# Mutating a Minibinder Against a Vibrio Acid Phosphatase

The target was a HAD family acid phosphatase from Vibrio, or possibly one domain of it, and the binder was a helical protein of 80 residues.

Target sequence: MNKCWIFDIDKTIADNSGRESLIPRRGWSTKHFSKYNKACIHDKPIENIIELVRSLSKSGFKIILVTGRCADSESETRQWLSQYDVPFDELYMRAVNDNRNAITIKADIFARISATNQILGAFDDDPKLTIGLSRLGYSMILVTS

Starting binder: MSKEELKEYKEVKAEAKEVLQQRLDEVKEAAKKKPQFKKYVKLMEEGDKGLDKAKNVKELEKVFDKAKETYQQFSSDQLS

Modelled complex:
């Protein structure tokens, strides 16, 4: 099995604070976040975490990105990653029209990854996700800013 | 209610019911395996019925946001 490290994107490697004005006032379904998510092309990089990603990739570890961003922003997400030379082997996103809680989405994705990979650890900025996923047996690392 | 207000009401109601149903289905599956989650099924079913009773967008939002809070509590308890 490939040894891998998992990284979240928003508030872990990408600073999304510059697009707060695009957060919908009422947005229960993922469709309302399309403009907000696609504006990720303008995000500033979180450089210290990106340097860690580069170091782990250079050391031969598989890098897997797992984000709550809806997959309709995949093109913009990949463009941003290329712009800042973020190395990665796989990208997992929230499926279009999947309105479940982020914990449920990421738990499903982590289970899929763990079927063919040894997950050494996962970086995420959300304290509730970090606690919840750690209780499922994953080694979680909280990123604070 | 104007034509524009009625259109918005119908669209908001349809969205709220779709999202709530998706989440309710998830909670129901969990409750089949762990009966302690049946309380969340009951509360979210009350939310679904409340959406049917809501008469305007403001009432729809209040009902849905309460169901959302229930769903968030379920998600936290599921992982504890």

The site included a target loop bearing R26, W28 and S29, a polar loop running from N97 to N101, and nearby helical residues such as I103 and T104. The binder met it with helices 1 and 3. All structures and binding effects described here were computed, not measured. Each variant was compared with the baseline, the best design up to that point.

## 1. E61->W

The model predicted greatly impaired binding for E61->W. In binder helix 3, E61 had formed a salt bridge with target R26 and rested against target W28. Tryptophan touched both residues but could not pair with the charge, and the binder shifted position, suggesting that the large ring fitted poorly.

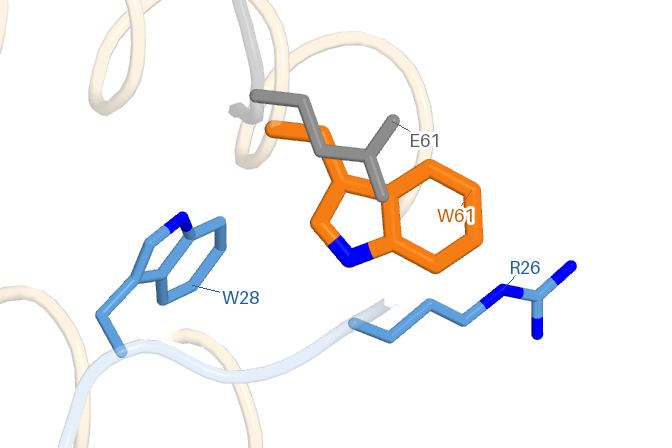
E61->W beside target R26 and W28, with the old side chain gray, the new one orange and target residues blue. Throughout, dashed lines are the polar contacts of just the one model drawn; the text counts only contacts that most of the models share.

## 2. K32->A

K32->A was modeled next, and it appeared to leave binding essentially unaffected. Neither side chain at this helix 1 position made lasting contact with the target.

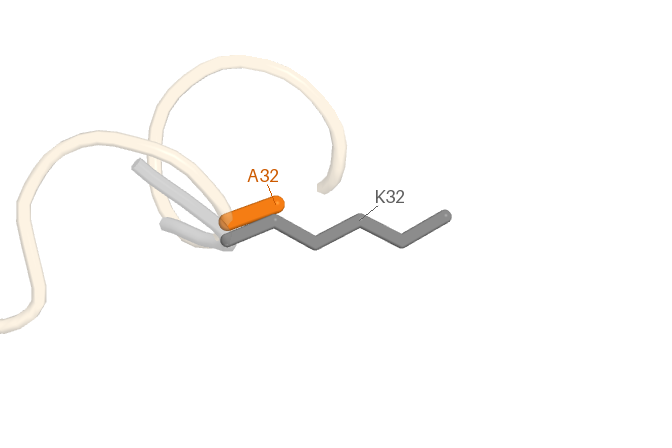
K32->A, with no target residue near enough to draw.

## 3. Y71->D

The binder carrying Y71->D underperformed the baseline in predicted binding. From helix 3, the tyrosine had lain against target N101 and hydrogen-bonded to its backbone. Aspartate only grazed that residue, probably because it was too short to replace the ring and hydroxyl.

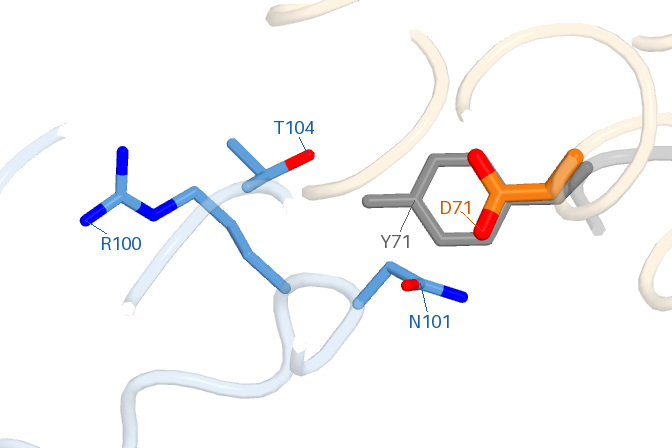
Y71->D near target R100, N101 and T104.

## 4. R23->E

Grafting R23->E onto the baseline left its predicted grip about the same. The helix 1 arginine had donated a hydrogen bond to the backbone of target N99, which glutamate merely brushed. That bond apparently contributed little.

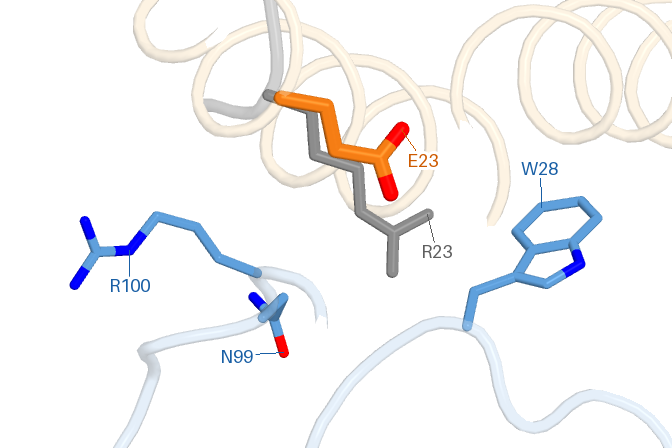
R23->E near target W28, N99 and R100.

## 5. F64->L

Predicted binding was essentially unaltered by F64->L. Leucine preserved this helix 3 position's contact with target W28, suggesting that a nonaromatic hydrophobic group could serve. Binder E15 lost its bond to the target S29 backbone, and binder Q22 stopped packing against target N99 and R100, without evident cost.

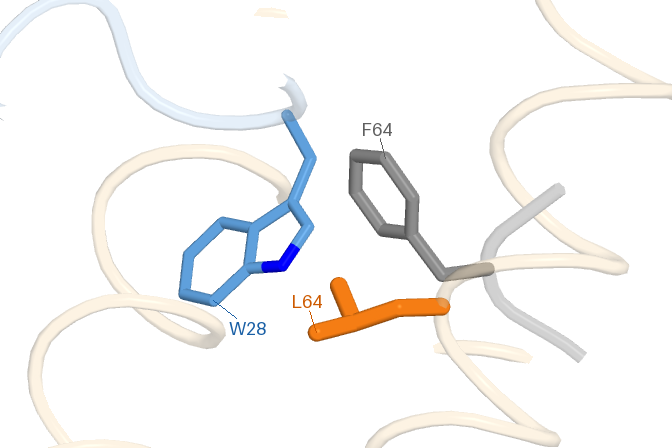
F64->L beside target W28.

## 6. A16->G

When modeled, A16->G appeared to enhance binding. The alanine methyl in helix 1 had pressed against target W28, whereas glycine scarcely reached it. Removing the methyl may have given the indole ring room to settle, although the contacts did not establish this. The variant became the baseline.

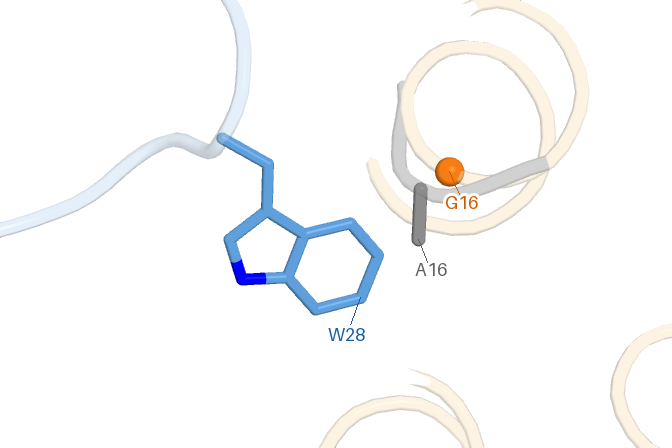
A16->G beside target W28.

## 7. E69->A

The E69->A variant roughly matched the baseline in predicted binding. This helix 3 position had no persistent interaction with the target before or after the mutation, which was not kept.

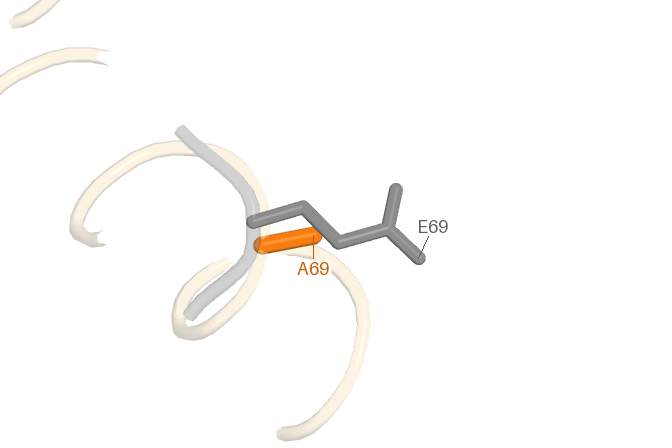
E69->A, with no target residue in drawing range.

## 8. E18->K

Introducing E18->K loosened the predicted grip. The helix 1 glutamate had made no stable contact, and lysine only skimmed target N97, so direct contacts explained little. A positive charge may have been unwelcome near target K31.

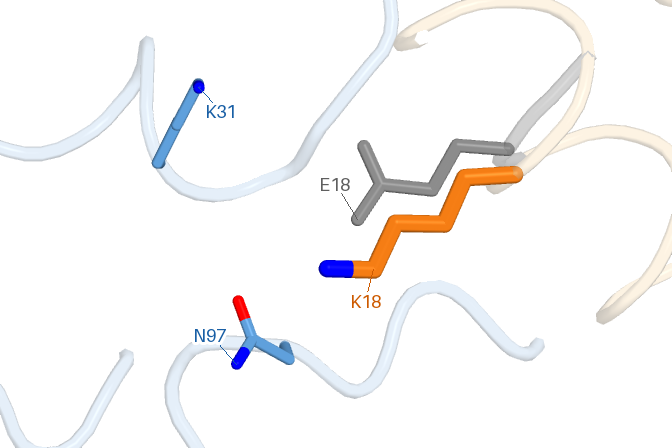
E18->K near target K31 and N97.

## 9. L60->Y

For L60->Y, the model indicated weaker binding. Tyrosine turned a glancing contact between helix 3 and target W28 into fuller packing, while binder V19 and L79 gained contacts with target W28 and K128, respectively. However, binder E15 lost a hydrogen bond to target S29, and binder Q22 parted from target R100. The added bulk may have disturbed the neighboring polar fit.

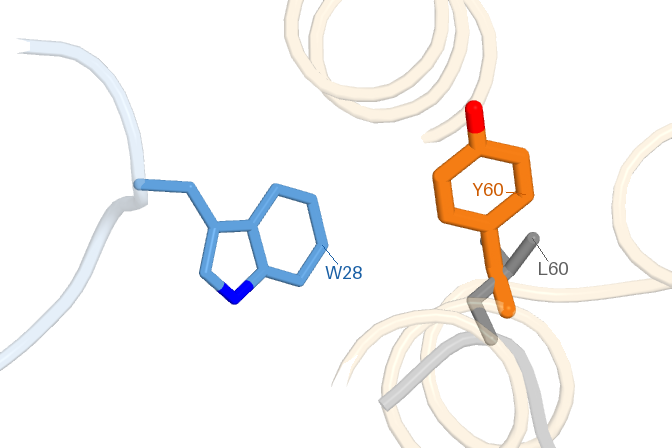
L60->Y beside target W28.

## 10. K68->Q

Modeling K68->Q suggested stronger binding. Neither side chain engaged the target consistently from helix 3. Elsewhere, binder V12 gained contact with target R26, binder E15 lost a bond to the target W28 backbone, and binder L79 left target G132. These changes offered no clear explanation, though shedding positive charge might have suited a site rich in arginine and lysine. The mutation joined A16->G in the baseline.

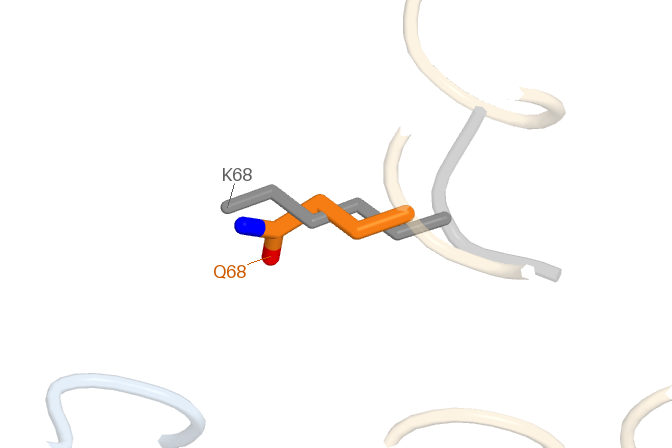
K68->Q, with no target residue close enough to show.

## 11. E61->K

With E61->K, the binder fell behind the baseline in predicted binding. Lysine kept the contact with target W28 but replaced the salt bridge to target R26 with a probably repulsive pairing of positive charges. Binder E15 regained its bond to the target W28 backbone but lost packing against target H32, and binder V12 separated from target R26.

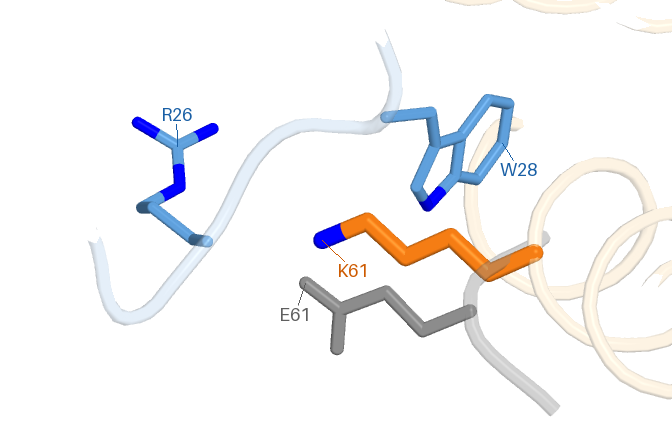
E61->K beside target R26 and W28.

## 12. L79->M

Placing L79->M on the baseline left the modeled grip largely unchanged. Near the end of helix 3, both side chains lay against target I103 and K128, while the binder backbone hydrogen-bonded to target R135. Methionine also reached target G132, to no apparent benefit.

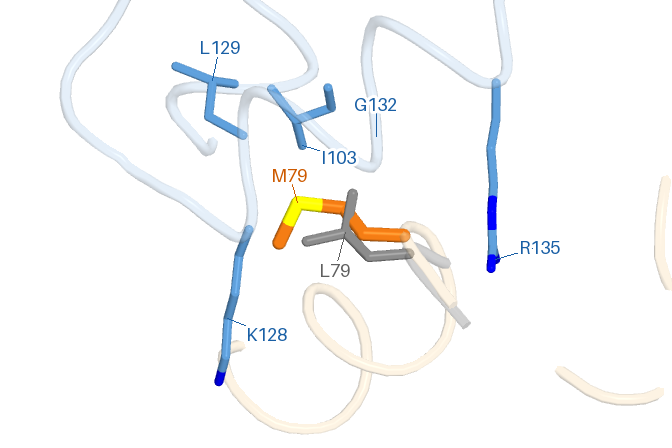
L79->M among target I103, K128, L129, G132 and R135.

## 13. S75->W

The prediction for S75->W was improved binding. The helix 3 serine had hydrogen-bonded to target N101, whereas tryptophan lay across both N101 and I103. Covering the hydrophobic isoleucine plausibly outweighed the lost bond. Binder E26 also gained a hydrogen bond to the target N101 backbone, and the binder Q78 backbone gained one to target R135. Binder V12 lost contact with target R26, as did binder Q22 with target D98 and R100. The mutation was carried forward.

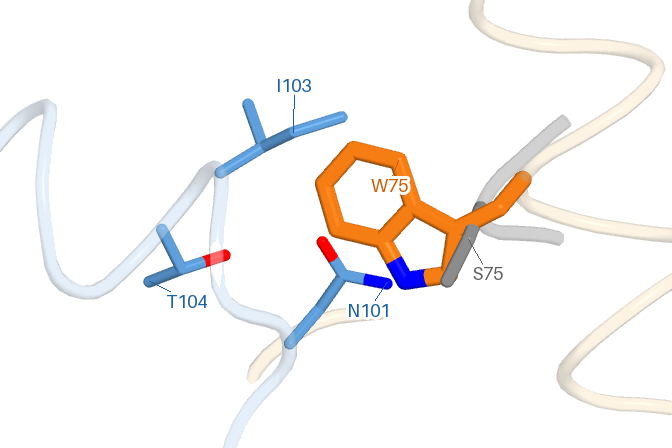
S75->W near target N101, I103 and T104.

## 14. E26->D

In the model, E26->D appeared to impair binding. Aspartate in helix 1 retained the contacts with target R100 and T104, including the hydrogen bond to T104, but lost the bond to the target N101 backbone. Because the charge was unchanged, glutamate's extra methylene probably supplied necessary reach.

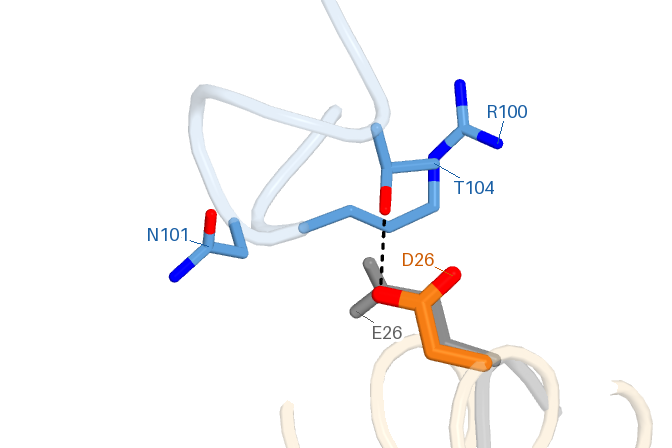
E26->D near target R100, N101 and T104.

## 15. K32->A

Tried on the updated baseline, K32->A again gave comparable predicted binding. The position still lay outside the interface, and lysine was retained.

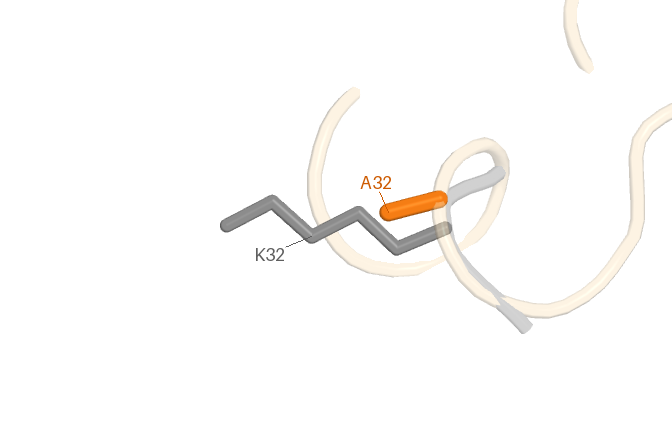
K32->A, with no target residue sufficiently near to appear.

## 16. E61->A

Grafting E61->A onto the baseline made little difference to its predicted grip. Alanine gave up the salt bridge to target R26 and most of the contact with target W28, and binder E8 also lost its salt bridge to R26. These pairings therefore seemed dispensable. Although the baselines differed, the penalties for tryptophan and lysine more likely arose from added bulk and positive charge than from losing glutamate.

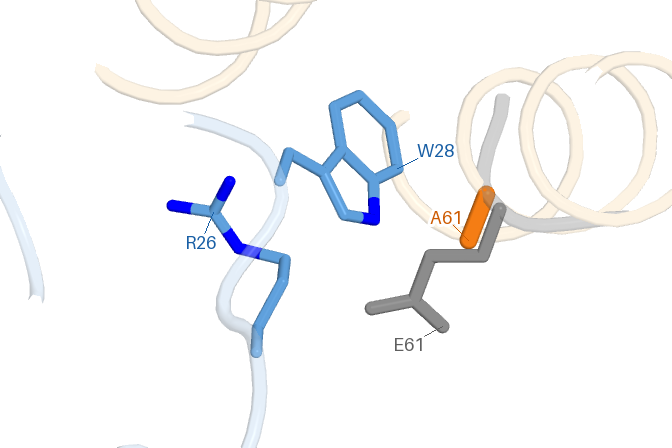
E61->A near target R26 and W28.

## The final design and the target's preferences

The best design combined A16->G + K68->Q + S75->W. It was predicted to bind far better than the starting binder, with a confidently modeled interface.

Final binder: MSKEELKEYKEVKAEGKEVLQQRLDEVKEAAKKKPQFKKYVKLMEEGDKGLDKAKNVKELEKVFDKAQETYQQFWSDQLS

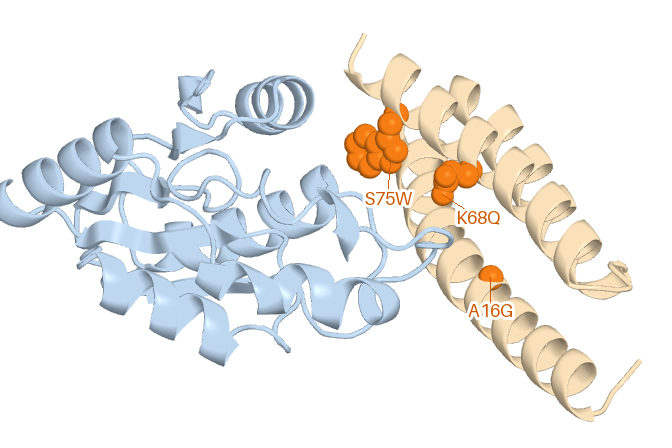
The final complex, with the target pale blue, the binder pale orange and side chains that differ from the start as orange spheres.

Around target W28, the predictions favored glycine at binder position 16 and leucine over tyrosine at 60, while accepting phenylalanine or leucine at 64. Binder position 61, facing target R26, tolerated glutamate or alanine, but not tryptophan or lysine. Lysine was also disfavored at binder positions 18 and 68.

Around target N101, I103 and T104, the predictions favored long or broad binder side chains: glutamate at 26, tyrosine at 71 and tryptophan at 75, with leucine or methionine at 79. Shortening 26 or 71 to aspartate weakened predicted binding. Binder E15 and Q22 supplied hydrogen bonds to the target's loops, and V12 and V19 supplied packing, but their importance went untested. Overall, the predictions favored reaching the backbone of target N101 and covering target I103, while avoiding extra bulk near target W28 and positive charge opposite target R26.